Our starting design is a nanobody modelled against 2-hydroxychromene-2-carboxylate isomerase from Candidatus Pelagibacterales.

Target: MANKKIDFYFDISSPYSYLAHTQIRKYEKETGEKINYMPIFLGGLHRLADITAPGLNPLRGKYLIKDLKLFADKYKIKYQFNRYFPIKTIQIMRGAIVAGQNDYFQNYIDKFFIAAWVDSLNLNDEKIFEKFLKNMDINYSDFAKKLSDPTIKDELKDRTDTAFKKGIFGAPTFLVNEKMFWGQDRLEFVFKEAKK

Starting nanobody: QVQLQESGGGLVQAGGSLRLSCAASEHKYEIFISGWFRQAPGKEREFVAAITWPAGSAYYADSVKGRFTISRDNAKRTQYLQMSSLKPEDTAVYYCAAVAVPPGGSLNDGDLYWGQGTQVTVSS

Predicted structure:
């Protein structure tokens, strides 16, 4: 019996979304199933939910870095906390909408997750962002023009608003069989639910 | 090894203001995040405010939002806590804290450093 469709809500700004992404890509390779990648803007979602971003302070920051490494070691994946955190991802996530209208969506997402959480690039720097797009054979001038299109801006906002109306308040979040699972450490339950 | 030195504590009347400073030694260490914690007599140490480096994103405890502002000066390797509208409940020893990374290290090599603390007393 075919597995049920999993919707994966994510933002490149989320290191736990990166961890989830690695396990999602492994699942797709092992099962042949395709998971529905759902770009949202986490900053917008937090504002809608009246949630302060996870209380990053020296104590929590040290623990967060260690906790992410524990999972990265468990999954046997490369990981490095982004030195320039927090990452301003509004343009990156609008770019995911643009990439979704073209034939490079998954490559775009894969490469940006690696840039953020393996290579620790300063994605807040416009010149670094431009160079990274060029290395993916994306014409920066054309891409930048598309990012300024009100319909692209509205689409990301609409996706974020819709996610919030479904009860989604953070990333990564998974929907399967109309059930919601929040956090990369819930993937075991997500995969079990998909098999039902 | 990084040392953190607080200054600017003291006695102030309710409604008044103080500015705390915290300077970091060891110019080769990179600060990732720094902030302030406070501890009143008989209470647990609690978070007050934090700021990331280089991004400069600030985070506040609910009890101080709108009254306290954290900032940093990269050149002086110093963070500041501007405290306004002070209340007797803000009376505490304020501790500077930072996660700093040795030269050539990753954030996984970073460690947490604490200052000695500076007393802030708010009289009614």
């Amino acid at each position: 019996m075919a597995n049920k469709k999993i919707d994966f809500y994510f933002d490149i700004s989320s290191p736990y979304s990166y961890l989830a992404h690695t396990q999602i890509r492994k699942y797709e390779k092992e099962t042949g199933e395709k998971i529905n990648y759902m770009p949202i803007f986490l900053g917008g979602l937090h504002r809608l939910a009246d949630i302060t971003a996870p209380g990053l302070n020296p104590l929590r920051g040290k623990y967060l870095i260690k906790d992410l490494k524990l999972f990265a070691d468990k999954y046997k994946i490369k990981y490095q906390f982004n030195r320039y955190f927090p990452i301003k991802t509004i343009q990156i996530m609008r770019g995911a909408i643009v990439a979704g209208q073209n034939d490079y969506f998954q490559n775009y997402i894969d490469k940006f997750f690696i840039a953020a959480w393996v290579d620790s690039l300063n994605l807040n720097d416009e010149k670094i962002f431009e160079k990274f797009l060029k290395n993916m054979d994306i014409n920066y001038s054309d891409f930048a023009k598309k990012l300024s299109d009100p319909t692209i801006k509205d689409e990301l906002k609409d996706r974020t608003d819709t996610a919030f109306k479904k009860g989604i308040f953070g990333a990564p979040t998974f929907l399967v069989n109309e059930k919601m699972f929040w956090g990369q450490d819930r993937l075991e339950f997500v995969f079990k639910e998909a098999k039902k | 090894q990084v040392q953190l030195q607080e200054s600017g504590g003291g006695l102030v009347q309710a409604g008044g203001s103080l500015r705390l400073s915290c300077a970091a030694s060891e110019h080769k260490y990179e600060i990732f995040i720094s902030g302030w914690f406070r501890q009143a007599p008989g209470k647990e140490r609690e978070f007050v405010a934090a700021i990331t480096w280089p991004a400069g994103s600030a985070y506040y405890a609910d009890s101080v939002k709108g009254r306290f502002t954290i900032s940093r000066d990269n050149a002086k390797r110093t963070q500041y806590l501007q405290m306004s509208s002070l209340k007797p409940e803000d009376t505490a020893v304020y501790y500077c804290a930072a996660v700093a990374v040795p030269p050539g290290g990753s954030l996984n090599d970073g460690d947490l450093y604490w200052g000695q603390g500076t007393q802030v007393t708010v009289s009614s």

The nanobody's three binding loops (CDRs) and part of its framework sit mainly on two target stretches: the largely helical Leu56 to Ile65, and the loop from Tyr79 to Pro86. Numbering is sequential along each chain, without an antibody scheme.

Every structure and effect described here is computed rather than measured. Each step mutates the parent, the best binder so far.

Binder Phe32, in CDR1, rests against target Ile65 and Phe81. Does p.Phe32Leu make a weaker binder?

Prediction: No, binding is about unchanged, and the parent stays. Leucine loses target Ile65 but keeps Phe81, suggesting that a smaller hydrophobic side chain suffices.

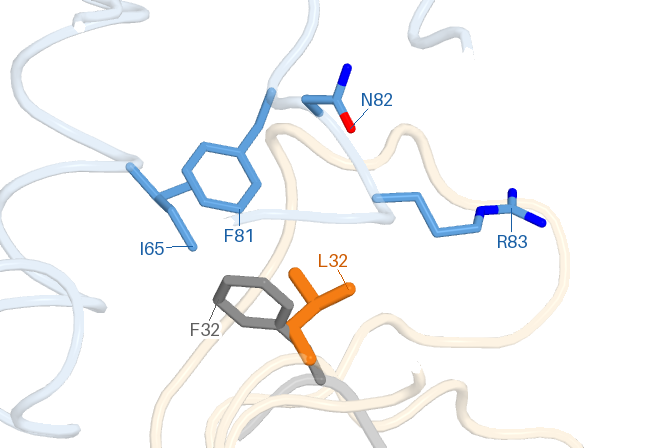
The p.Phe32Leu site with target Ile65 and Phe81 (old side chain gray, new orange, target blue). In every panel, a dashed line is a polar contact in that particular model; only those that persist from model to model count as bonds in the text.

Binder Val99, in CDR3, lies against target Pro58. Can p.Val99Arg out-bind the parent?

Prediction: No, it falls far short. No reliable complex emerges, probably because long, charged arginine suits a close contact with proline's nonpolar ring poorly.

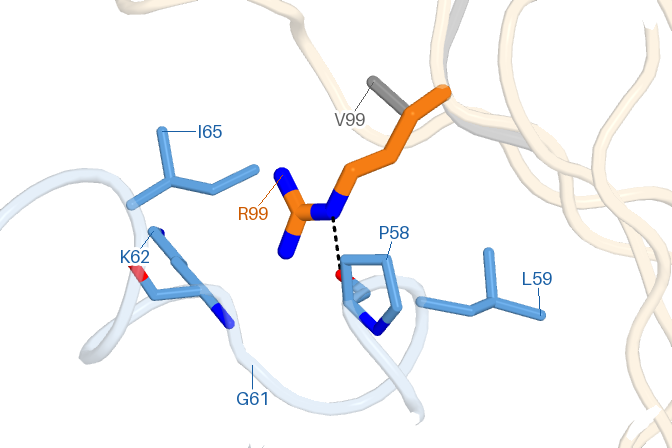
The p.Val99Arg site with target Pro58, Leu59 and Lys62.

Binder Ser34, in CDR1, only grazes target Pro58. Could you tell me whether p.Ser34Lys improves or spoils binding?

Prediction: It spoils it badly. The nanobody cannot be placed with confidence; there may be little room beyond serine's hydroxyl.

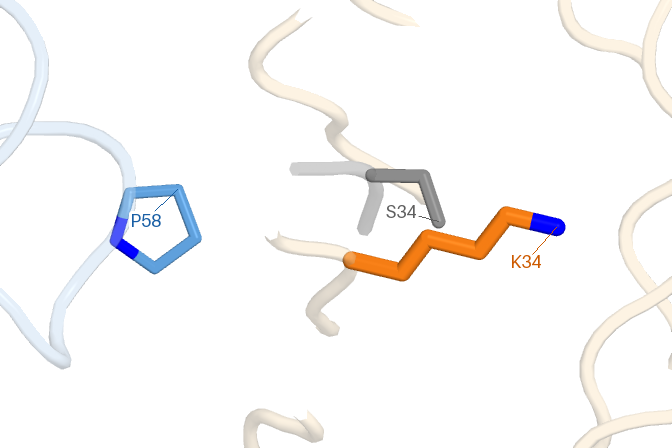
The p.Ser34Lys site with target Pro58.

Binder Thr52, in CDR2, meets target Pro86. Does p.Thr52Asn weaken binding?

Prediction: Yes, greatly. Without a dependable structure, we can only infer that asparagine's amide cannot reproduce the fit of threonine's methyl and hydroxyl.

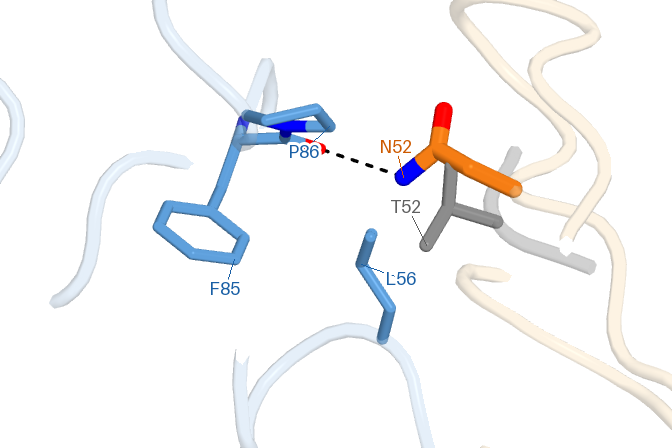
The p.Thr52Asn site with target Leu56, Phe85 and Pro86.

Binder Leu107, in CDR3, touches target Ile65, Phe81 and Arg83. Can p.Leu107Trp out-bind the parent?

Prediction: No, it ties and is not kept. Tryptophan retains target Phe81 and Arg83 but loses Ile65, while binder Asn108 gains a hydrogen bond to the backbone of target Tyr79. Gains and losses may cancel.

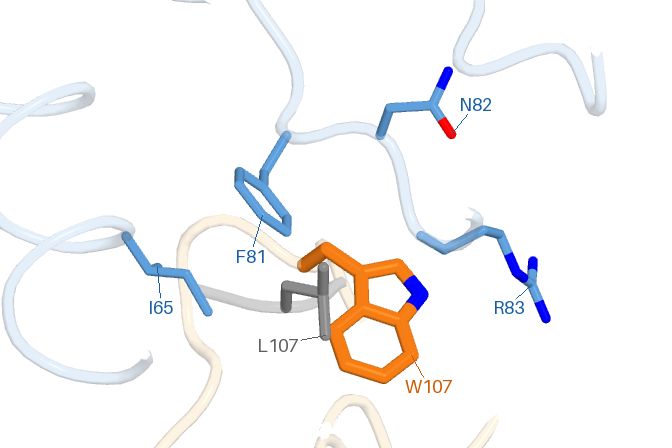
The p.Leu107Trp site with target Ile65, Phe81 and Arg83.

Binder Tyr59, in CDR2, leans on target Leu56. Would you say p.Tyr59Met improves or spoils binding?

Prediction: It tends to spoil it. Methionine reaches target Thr52 and Asn57 as well as Leu56, so touching more is no guarantee. A rigid ring may serve better than a flexible chain.

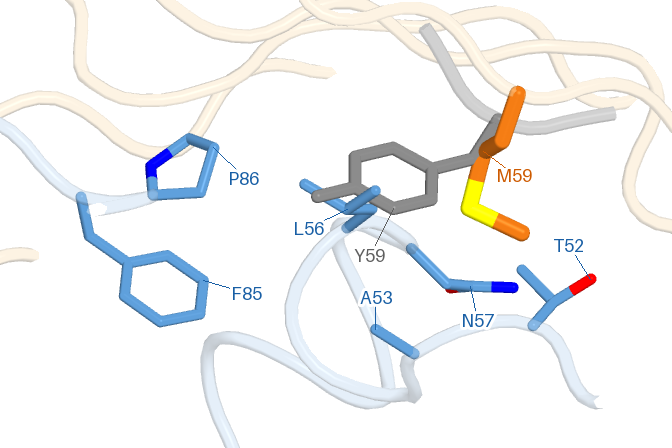
The p.Tyr59Met site with target Thr52, Leu56 and Asn57.

Binder Ala55, in CDR2, skims target Tyr84, Phe85 and Pro86. Does p.Ala55Val make a weaker binder?

Prediction: No, binding is much the same, and the parent stays. Valine settles against target Tyr84, but this extra nonpolar contact apparently adds little.

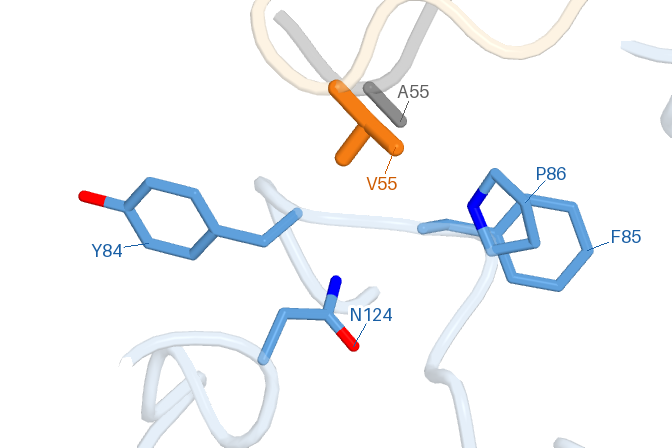
The p.Ala55Val site with target Tyr84, Phe85 and Pro86.

Binder Ile33, in CDR1, nestles against target Leu56, Asn57 and Pro58. Can p.Ile33Arg out-bind the parent?

Prediction: No, it does far worse. No convincing arrangement appears, perhaps because burying a charge is costly when none of these neighbours can offset it.

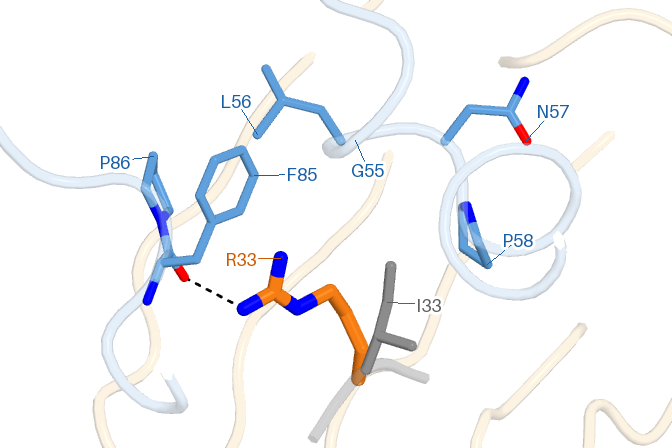
The p.Ile33Arg site with target Leu56, Asn57 and Pro58.

Return to binder Leu107, against target Ile65, Phe81 and Arg83. Do you expect p.Leu107Tyr to improve or spoil binding?

Prediction: It spoils it severely, leaving no trustworthy complex. Size alone cannot explain this, since tryptophan is tolerated. Tyrosine's distant hydroxyl may be badly placed, though no contacts confirm that.

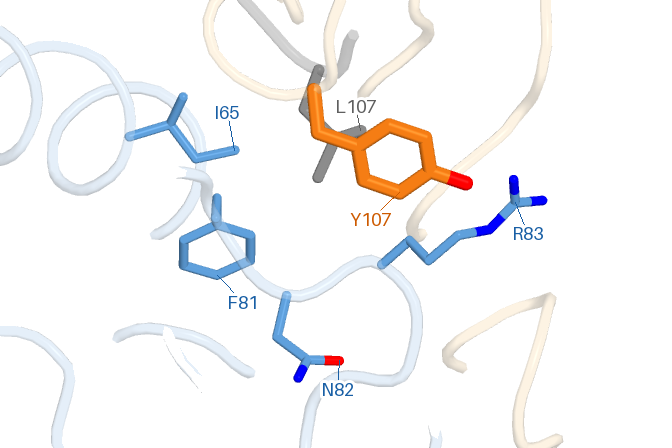
The p.Leu107Tyr site with target Ile65, Phe81 and Arg83.

Binder Gly35, in CDR1, just reaches target Pro58. Does p.Gly35Gln weaken binding?

Prediction: Yes, by a wide margin. The nanobody's placement becomes uncertain. Glycine has no side chain, so glutamine may fill space that the proline needs.

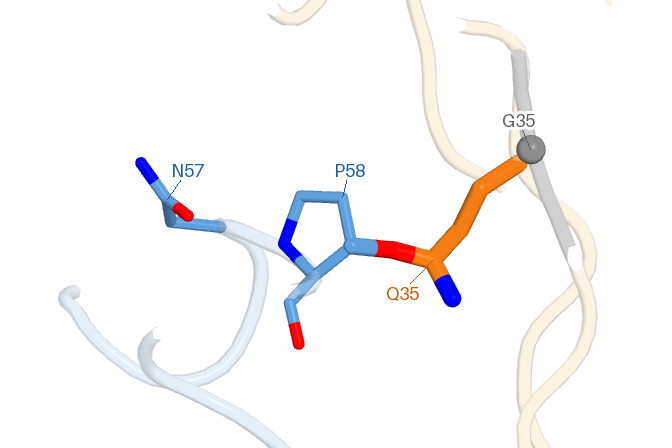
The p.Gly35Gln site with target Asn57 and Pro58.

Consider again binder Thr52, touching target Pro86. Can p.Thr52Val out-bind the parent?

Prediction: No, it falls far behind, with no reliable binding geometry. Valine keeps threonine's shape and asparagine offers polarity, yet neither substitutes for it. The position may need both the branched shape and the hydroxyl.

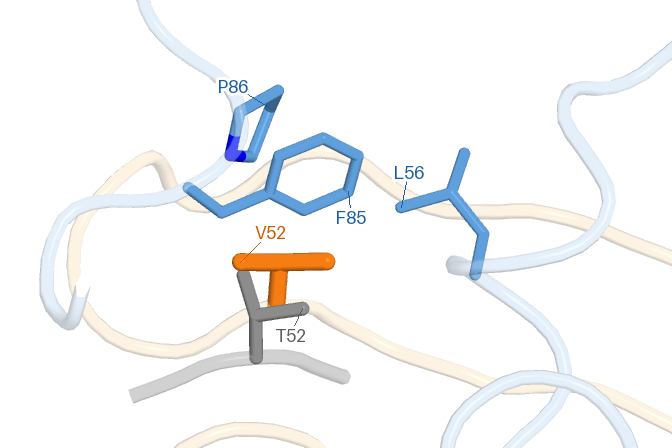
The p.Thr52Val site with target Leu56, Phe85 and Pro86.

Binder Ser34 still brushes target Pro58. Can you say whether p.Ser34Thr improves or spoils binding?

Prediction: It spoils it sharply, and no credible complex results. Threonine keeps the hydroxyl and adds only a methyl. Taken with lysine, this suggests a strict size limit.

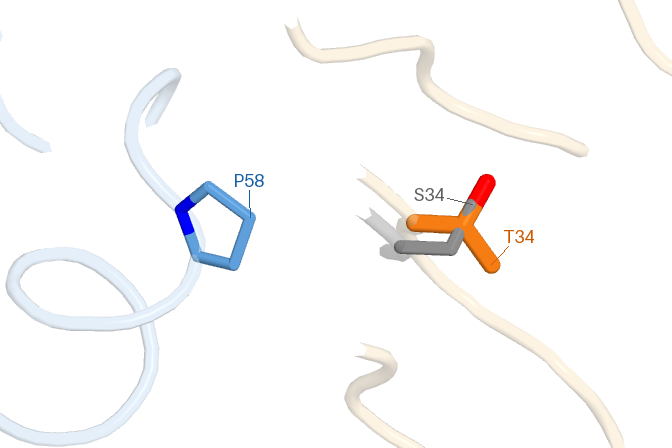
The p.Ser34Thr site with target Pro58.

Binder Ser57, in CDR2, sits against target Pro86. Does p.Ser57Met make a weaker binder?

Prediction: Yes, much weaker. The structure is too uncertain to show new contacts, but the longer side chain may crowd the proline and displace CDR2.

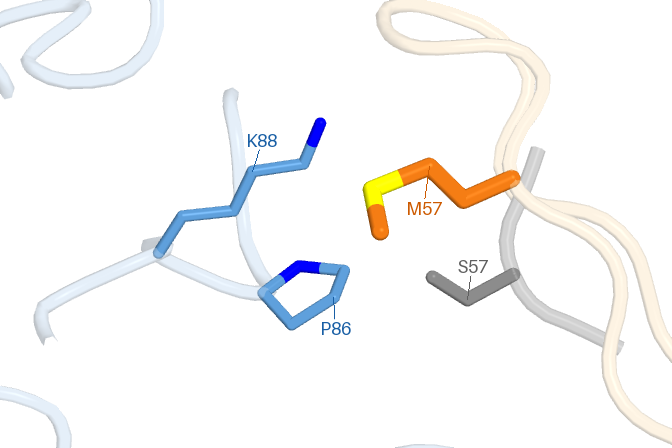
The p.Ser57Met site with target Pro86 and Lys88.

Take binder Leu107 again, contacting target Ile65, Phe81 and Arg83. Can p.Leu107Thr out-bind the parent?

Prediction: Yes, it can, and it becomes the new parent. Of those contacts, threonine keeps only Phe81. Binder Asn108 leaves target Lys69 for Tyr79, hydrogen bonding to its backbone, and binder Phe32 gains target Arg83. A compact residue may let CDR3 settle better along the target loop. The hydrogen bond alone seems insufficient, since the tryptophan variant also makes it.

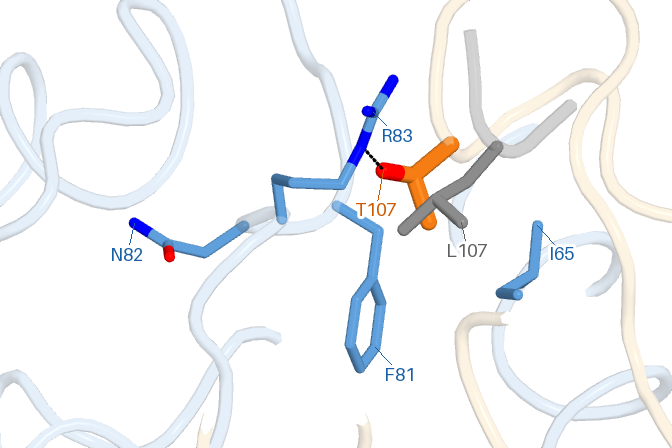
The p.Leu107Thr site with target Ile65, Phe81 and Arg83.

In this parent, binder Ala97 in CDR3 lightly touches target Pro58. Would you expect p.Ala97Trp to improve or spoil binding?

Prediction: It spoils it drastically. No dependable fit is found, plausibly because the bulky indole takes up the proline's space.

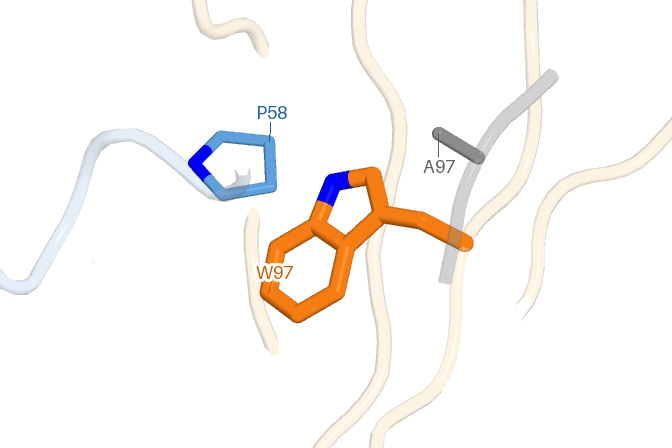
The p.Ala97Trp site with target Pro58.

Binder Ser106, in CDR3, makes glancing contact with target Gln80. Does p.Ser106Gly make a weaker binder?

Prediction: No, a stronger one, which becomes the parent. Glycine itself still only brushes that residue, but binder Thr107 and Asn108 gain backbone hydrogen bonds to target Gln80, and Asn108 adds a hydrogen bond to target Tyr79. Glycine's backbone freedom probably helps its neighbours align.

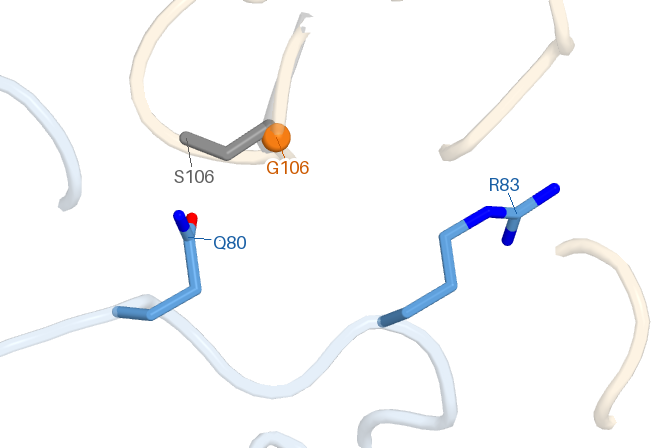
The p.Ser106Gly site with target Gln80 and Arg83.

Binder Ile33 still rests on target Leu56, Asn57 and Pro58. Can p.Ile33Phe out-bind the parent?

Prediction: No, it falls short. Phenylalanine keeps target Pro58 but trades Leu56 and Asn57 for Gly61, Phe81 and Phe85, and the hydrogen bonds gained in the previous step disappear. The ring seems better tolerated than arginine's charge, but may shift the interface enough to disturb CDR3.

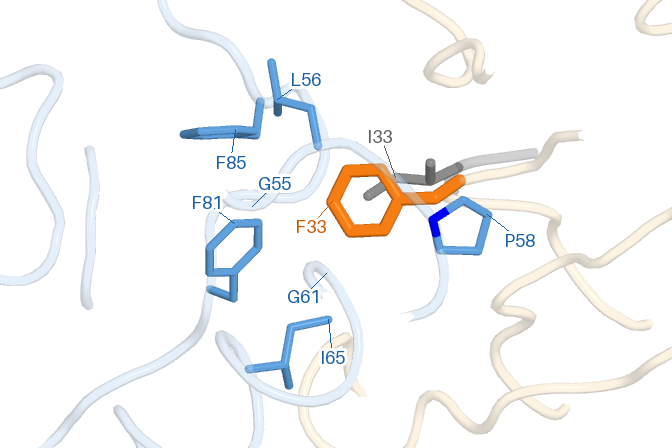
The p.Ile33Phe site with target Pro58, Gly61, Phe81 and Phe85.

The best design overall is p.Ser106Gly + p.Leu107Thr. It is predicted to bind better than the starting nanobody, with moderate confidence in the modelled interface.

Final nanobody: QVQLQESGGGLVQAGGSLRLSCAASEHKYEIFISGWFRQAPGKEREFVAAITWPAGSAYYADSVKGRFTISRDNAKRTQYLQMSSLKPEDTAVYYCAAVAVPPGGGTNDGDLYWGQGTQVTVSS

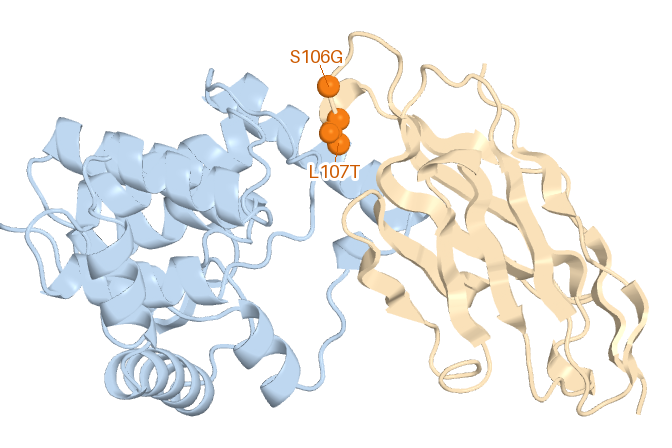
The whole final complex, target pale blue and binder pale orange, with orange spheres marking p.Ser106Gly + p.Leu107Thr.

What, then, does this target want? The predictions favor a close, largely nonpolar cradle around target Leu56 to Leu59, built from binder Ile33, Phe37, Phe47, Tyr59, Val99 and Leu112, with small residues at binder Ser34, Gly35 and Ala97. Beside target Pro86, they favor the short hydroxyl side chains of binder Thr52 and Ser57.

Along target Tyr79 to Phe81, they favor a flexible Gly106 and compact Thr107 in the binder, with Thr107 and Asn108 supplying hydrogen bonds. Binder position 32 accepts either phenylalanine or leucine against target Phe81. Target Arg83 keeps a modelled salt bridge with binder Glu30 and hydrogen bonds with the backbones of binder Ile31 and Trp53, although no step tests those positions.

The predictions argue against added bulk or charge near target Pro58, a long side chain at binder position 57, methionine at binder position 59 and tyrosine at binder position 107. They also counsel care with seemingly conservative swaps beside either proline, where even a methyl group can matter.